The target was a bacterial TfoX N-terminal domain-containing protein.

Target sequence: MTSNELFESIAAKLLSDETITRKKMFGSTGLSIGGKIFARLVKGKLVVKLPRERVEALTLSGMGEPFDPGHGRLMKAWVAVTATAGDEWLTLAEAARDFVGSEPGR

Starting minibinder sequence: GPEEEQRRLREDLEALHRQLGRFKDVDEDARWMYNLAKRALRGELPITKSLVEAVKTFFALEVGDLEEKLREYEAQ

The predicted pose of the binder on its target:
Amino acid sequence: MTSNELFESIAAKLLSDETITRKKMFGSTGLSIGGKIFARLVKGKLVVKLPRERVEALTLSGMGEPFDPGHGRLMKAWVAVTATAGDEWLTLAEAARDFVGSEPGR
Amino acid sequence: GPEEEQRRLREDLEALHRQLGRFKDVDEDARWMYNLAKRALRGELPITKSLVEAVKTFFALEVGDLEEKLREYEAQ
Repeated sequence: MTSNELFESIAAKLLSDETITRKKMFGSTGLSIGGKIFARLVKGKLVVKLPRERVEALTLSGMGEPFDPGHGRLMKAWVAVTATAGDEWLTLAEAARDFVGSEPGR
Repeated sequence: GPEEEQRRLREDLEALHRQLGRFKDVDEDARWMYNLAKRALRGELPITKSLVEAVKTFFALEVGDLEEKLREYEAQ
């Protein structure tokens, strides 16, 4: 299963919840809750927004790294999870959904 | 060709720079990306596919949060 096929499988599962939508921007589609992106496929890696402690833990375990969209500026709340950790992608996407969905929108 | 690709990259970066300008005073990372785009448009850095893609990716991931931050800032 390719990383794209895995992401689409995860997306299909999460989209059964009507509060979750796809958001397309610049030719790429991410998963959104409450108007905020929580998960996107970028260059074969799952990029998800998580609490800083979870990003640090994933980095230390070697499953991911803090996301750099390019030019060396890390996005501290985003982690890029390797395709070799593909078995964890659904769990991590669900955690990101819950984290972003619990953020105050006030 | 290469000249057409360069024009497209510049046009995309100009649009992104304008959009980021809305958020530069409410988010440190948006300000950083705004300034990166500005330097490239001034000719201080090459406008490359990787630079434009980095700015696009940042904006795509963060725009929902940035809009919320802007609303909160303006409500104070």

All structures, and all verdicts on whether a substitution helped, hurt or preserved binding, were computed rather than measured.

Step 1 combined F59L, L61Y and E62T in the binder's third helix and was predicted to bind far worse than the starting design, which served as the reference. In the reference, F59 lay against target M25 and F26, and L61 nestled among target R40, F67, M75 and W78. Binder E62 touched target M75 and hydrogen-bonded to W78. The variant could not be placed reliably on the target, so its contacts were unknown. A larger, more polar tyrosine may have fitted poorly in the leucine's place, but that could not be separated from the loss of the ring at 59 or the carboxylate at 62.

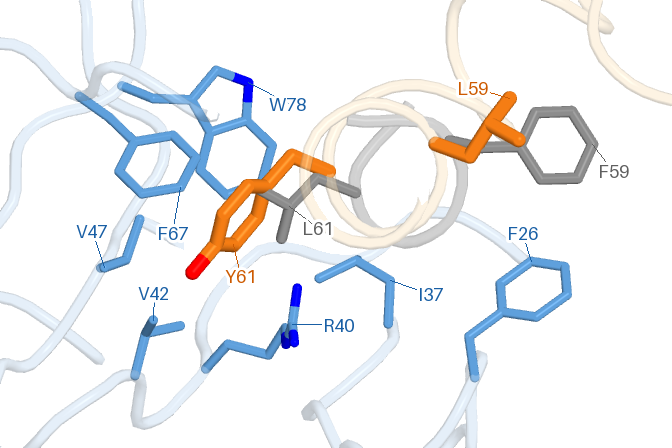
Binder substitutions L61Y and F59L, with old side chains in gray and new ones in orange, near target residues including F26, R40, F67 and W78 in blue. These views use one predicted model apiece and draw its polar contacts as dashes; a bond that most other predictions lack is treated as absent in the text.

Step 2 made the single substitution L51Y, also in the third helix, and it was predicted to weaken binding greatly. Binder L51 had rested against H71 in a target loop and formed a backbone hydrogen bond to it, whereas the tyrosine only grazed that histidine. Target H71 also lost contact with binder L36 and met binder M33 and A54 instead. The bulkier ring probably disturbed the way this loop sat between the second and third helices.

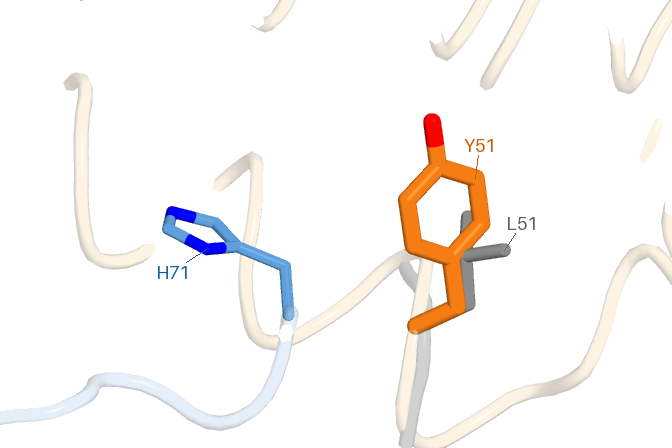
Binder substitution L51Y beside target H71.

In step 3, E68R left the design far less likely to bind, by the model. Binder E68, late in the third helix, had formed a salt bridge with target K36 and lain against target G105, hydrogen-bonding to its backbone. No dependable bound structure emerged for the arginine variant. Charge reversal was the likely cause, since it would replace an attraction to the lysine with a repulsion and remove a hydrogen-bond acceptor.

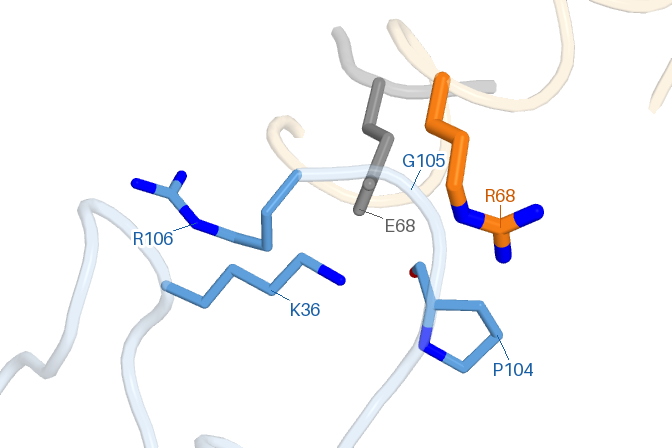
Binder substitution E68R with target K36, P104, G105 and R106.

Step 4 brought together F59L, A60Y and E68R, a set predicted to be strongly deleterious. In the reference, binder F59 and A60 both touched target M25, F59 also met target F26, and E68 paired with target K36. The variant's position on the target was again uncertain. Because E68R had been very damaging alone, it could have accounted for this result, which therefore said little about leucine at 59 or tyrosine at 60.

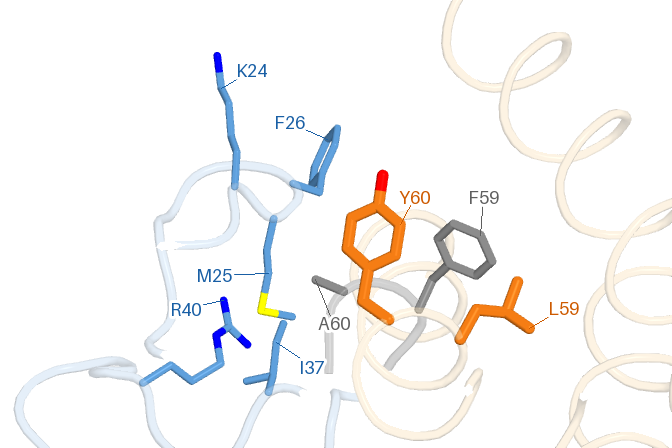
Binder substitutions A60Y and F59L near target K24, M25, F26, I37 and R40.

Step 5 tried K56R in the third helix, and predicted binding fell sharply. Binder K56 had leaned on the ring of target F26, a contact that lysine can make with the hydrocarbon part of its side chain. Arginine kept the positive charge, yet the model found no convincing arrangement for the complex. Its broad guanidinium group may have been harder to accommodate there, though the contacts did not explain so large an effect.

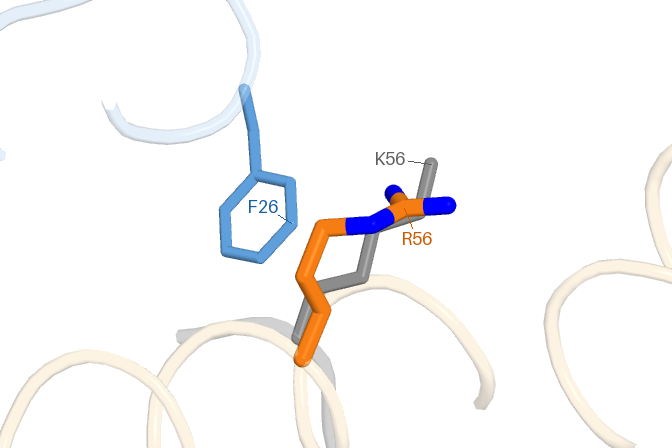
Binder substitution K56R next to target F26.

Step 6 introduced E28P and L36M in the second helix and L61F in the third, and the variant was predicted to bind much worse. Binder E28 had only brushed target R73, L36 had touched target H71, and L61 had occupied the patch around target F67, M75 and W78. The new complex was too uncertain for its contacts to be read. Proline could have strained the helix, and phenylalanine could have crowded the leucine's site, but neither was tested alone.

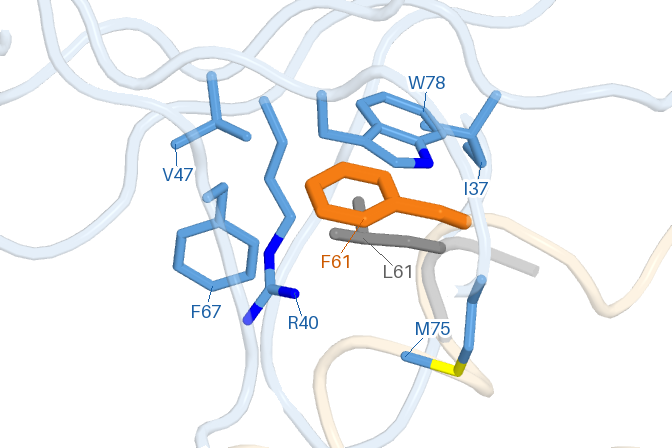
Binder substitution L61F among target I37, R40, V47, F67, M75 and W78.

At step 7, E28M alone was predicted to be highly deleterious, so the starting design remained the reference. Glutamate and methionine both made only marginal contact with target R73, and the contacts offered no explanation. One possibility was that the acid contributed a longer-range attraction to the arginine, which the proline of step 6 would also have removed.

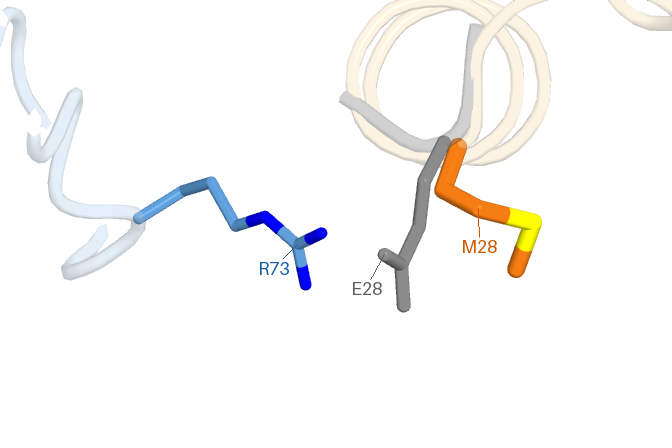
Binder substitution E28M near target R73.

Step 8 made A60F in the third helix, which was predicted to strengthen binding. Alanine had reached only target M25. The phenylalanine kept that contact and extended across target K23, K24, S28, T29, G30, I37 and R40, a surface formed mainly by strands. Elsewhere, binder A15 met target F26, binder K56 hydrogen-bonded to the backbone of that residue, and binder L61 touched target I37, although the backbone hydrogen bond from binder L51 to target H71 was lost. The ring appeared to fill a hollow that the methyl group had left empty. This design became the reference.

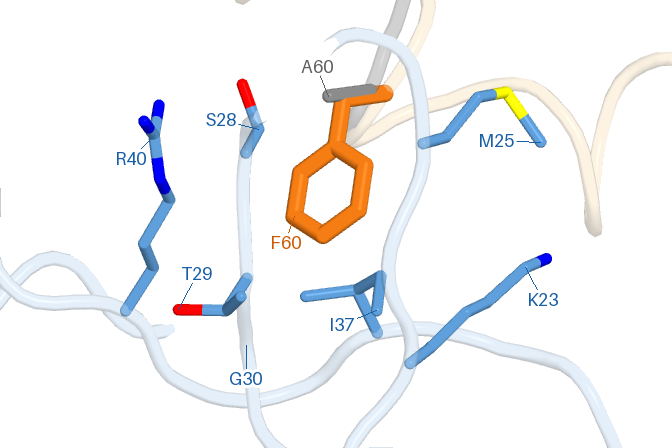
Binder substitution A60F with target K23, M25, S28, T29, G30, I37 and R40.

With M33W in the second helix, step 9 gave a design that was more likely to bind, by the model. Methionine had contacted only target R73, while tryptophan lay against target P69, H71 and R73. Binder A54 also picked up a contact with target P69. A broad, flat indole suits proline, histidine and arginine side chains, and fuller coverage of this loop plausibly explained the gain. M33W joined A60F in the reference.

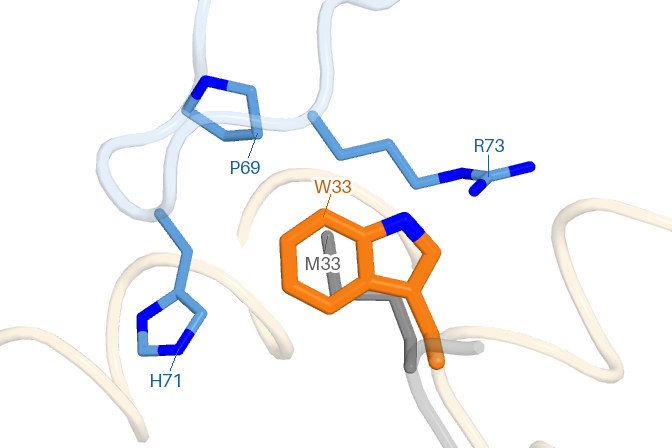
Binder substitution M33W beside target P69, H71 and R73.

Step 10 combined R8E, F59M and E62S, which together were predicted to be beneficial. Position 8, in the binder's first helix, had no persistent contact with the target before or after. Methionine at 59 kept target F26 but gave up M25, and serine at 62 lost the hydrogen bond to target W78 and scarcely reached M75. Binder V63 gained target F26, while binder A54 lost target P69 and binder F60 lost target K23 and K24. These changes, mostly losses, did not readily explain the improvement, and no single substitution could be credited. All three were carried into the new reference.

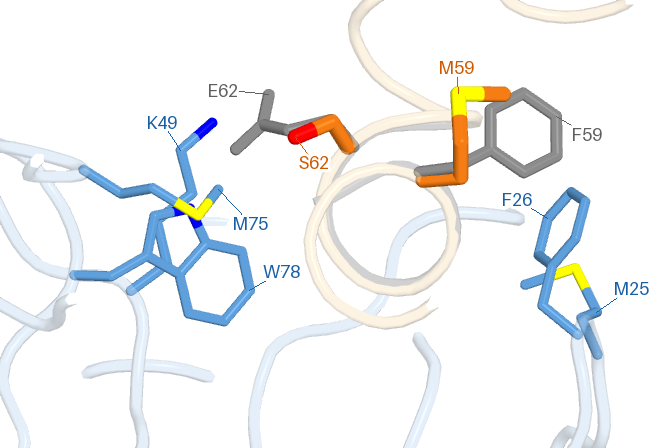
Binder substitutions F59M and E62S near target M25, F26, K49, M75 and W78.

Step 11 tested L16F, F58A and D65E, and the result was predicted to bind worse. Position 16, in the first helix, touched target F26 with either side chain. Binder F58 had rested on target M75, whereas alanine only skimmed M75 and P69. Binder D65 had formed salt bridges to both target K36 and K49; the longer glutamate touched both but bridged only K49, and it stayed near the like charge of target E103. Binder F60 gained target F26 and L61 gained target R40, but V63 lost target F26 and E68 lost its hydrogen bond to target G105. Thinner cover of M75 or poorer charge pairing could each have contributed, and the set was dropped.

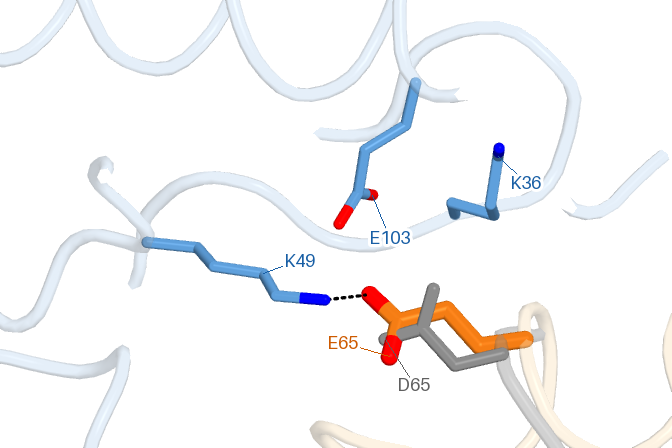
Binder substitution D65E with target K36, K49 and E103.

In step 12, K56E, F60I and L61H were predicted to weaken binding severely. Glutamate at 56 still touched target F26. Isoleucine at 60 reached only target M25 and F26, leaving the surface at S28, T29, G30, I37 and R40 that the ring had covered. Histidine at 61 retained target F67, M75 and W78 and added a hydrogen bond to R40. Binder L16 and M59 also came away from target F26, and V63 from target M25. Vacating the hollow and putting a polar ring on a hydrophobic patch were both plausible costs, though their shares were unknown.

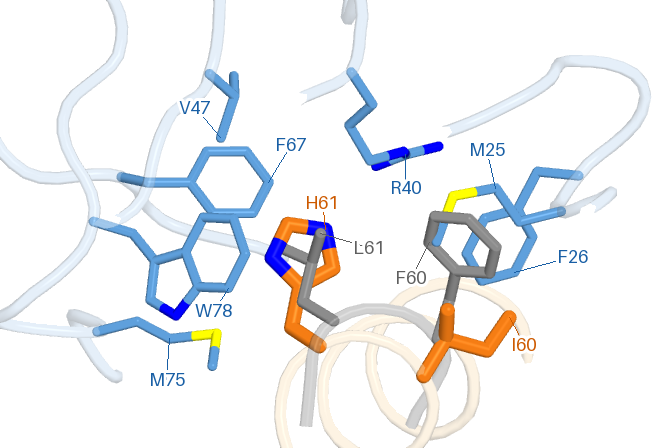
Binder substitutions F60I and L61H among target residues including M25, F26, R40, F67, M75 and W78.

Step 13 made T57W in the third helix and, by the model, the design was much less likely to bind. Threonine had sat against target F67 and P69. Tryptophan kept both and reached target R40 and V42 as well, while binder A54 regained target P69 and binder V63 lost target F26. The wider contact did not account for the decline. The indole may have been too large for a site that suited a compact residue, shifting the helix on the target.

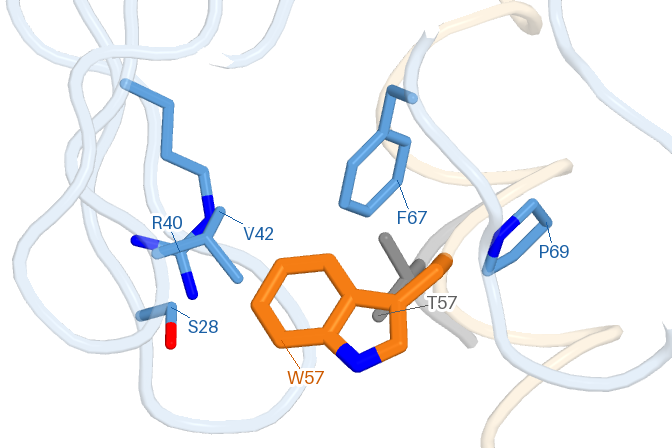
Binder substitution T57W with target S28, R40, V42, F67 and P69.

Step 14, F60Q, was predicted to be roughly neutral. Glutamine covered less of the target, lying against M25 and S28, but it hydrogen-bonded to the backbone of S28 and to R40. Binder A54 also touched target P69 again. The polar bonds seemed to compensate for the lost ring contacts, suggesting that this site could be satisfied in more than one way. With no clear gain, the reference kept F60.

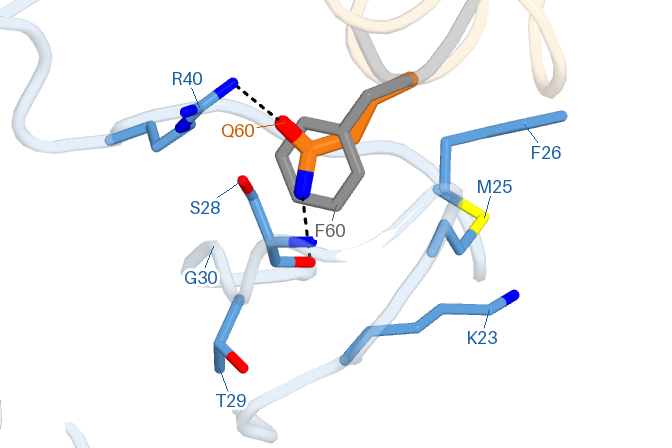
Binder substitution F60Q near target residues including M25, S28, T29, G30 and R40.

Step 15 put S50Q, A54E and F60E into the third helix, and the variant was predicted to bind far worse. Binder S50 had been at the fringe of target H71, and glutamine there made no lasting contact. Alanine at 54 had touched target G70; glutamate added P69 and a hydrogen bond to H71. Glutamate at 60 traded most of the ring's contacts for a hydrogen bond to target S28 and a salt bridge with R40, while keeping M25.

Other contacts shifted too. Binder W32 met target H71, W33 met target G70, and T57 hydrogen-bonded to target R40, but L51 lost target H71, V63 lost target F26, and E68 lost its hydrogen bond to target G105. Stripping water from the new carboxylates may have cost more than their bonds returned. That would fit the tolerance for uncharged glutamine at 60, although F60E was not tested alone.

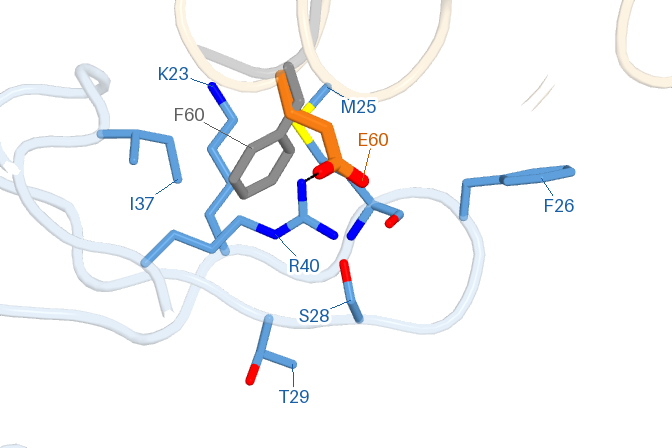
Binder substitution F60E with target residues including M25, S28, I37 and R40.

In step 16, M59S was predicted to be deleterious. Binder M59 had lain against target F26, which the short serine hardly reached. Binder V63 also lost that ring, and new contacts of binder F60 with target K23 and L61 with target R40 apparently did not compensate. Position 59 seemed to need a nonpolar side chain long enough to help cover F26, and the reference kept its methionine.

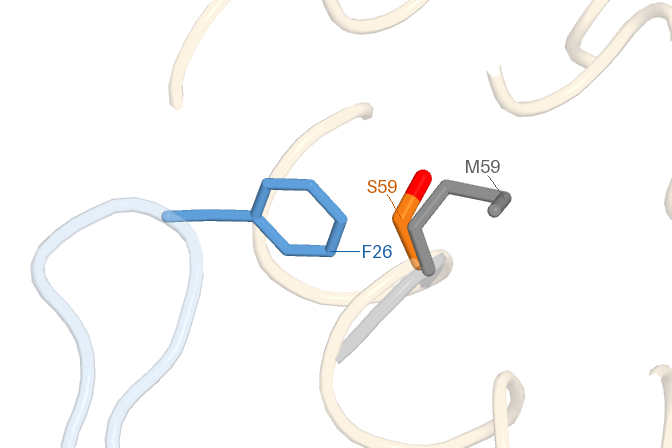
Binder substitution M59S beside target F26.

The best design overall was the reference established at step 10. It carried R8E, M33W, F59M, A60F and E62S and was predicted to bind far better than the starting design, with a confidently modelled interface.

Final sequence: GPEEEQRELREDLEALHRQLGRFKDVDEDARWWYNLAKRALRGELPITKSLVEAVKTFMFLSVGDLEEKLREYEAQ

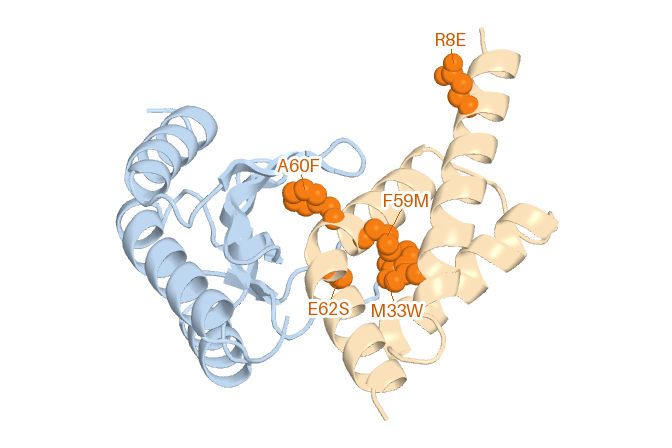
The whole final complex, with the target in pale blue, the binder in pale orange and the side chains that differ from the start as orange spheres.

The predictions favored a binder whose third helix carried most of the interface. Position 60 needed a side chain that reached the target's strands around S28 and R40: phenylalanine did so by broad contact, and glutamine did about as well with hydrogen bonds. Target M25 and F26 were best served by the hydrocarbon surfaces of binder L16, K56, M59 and V63. On the patch formed by target F67, P69, M75 and W78, the favored design kept a compact T57, an aromatic F58 and an aliphatic L61, although 58 and 61 were only changed alongside other positions. The target loop from P69 to R73 suited tryptophan at binder position 33 and leucine at 51, with binder W32 against R73 and D29 forming a salt bridge to it. The binder acids D65 and E68 paired with target K36, and D65 with target K49 as well.

The predictions argued against tyrosine at 51, tryptophan at 57, serine at 59 and a positive charge at 68, and also against K56R and E28M, for less evident reasons. Combinations that put new acids at 54, 56 or 60 fared poorly as well. Extra bulk or extra bonds were no guarantee of better predicted binding: among single substitutions, larger side chains were favored only at 33 and 60, where the target appeared to have room for them.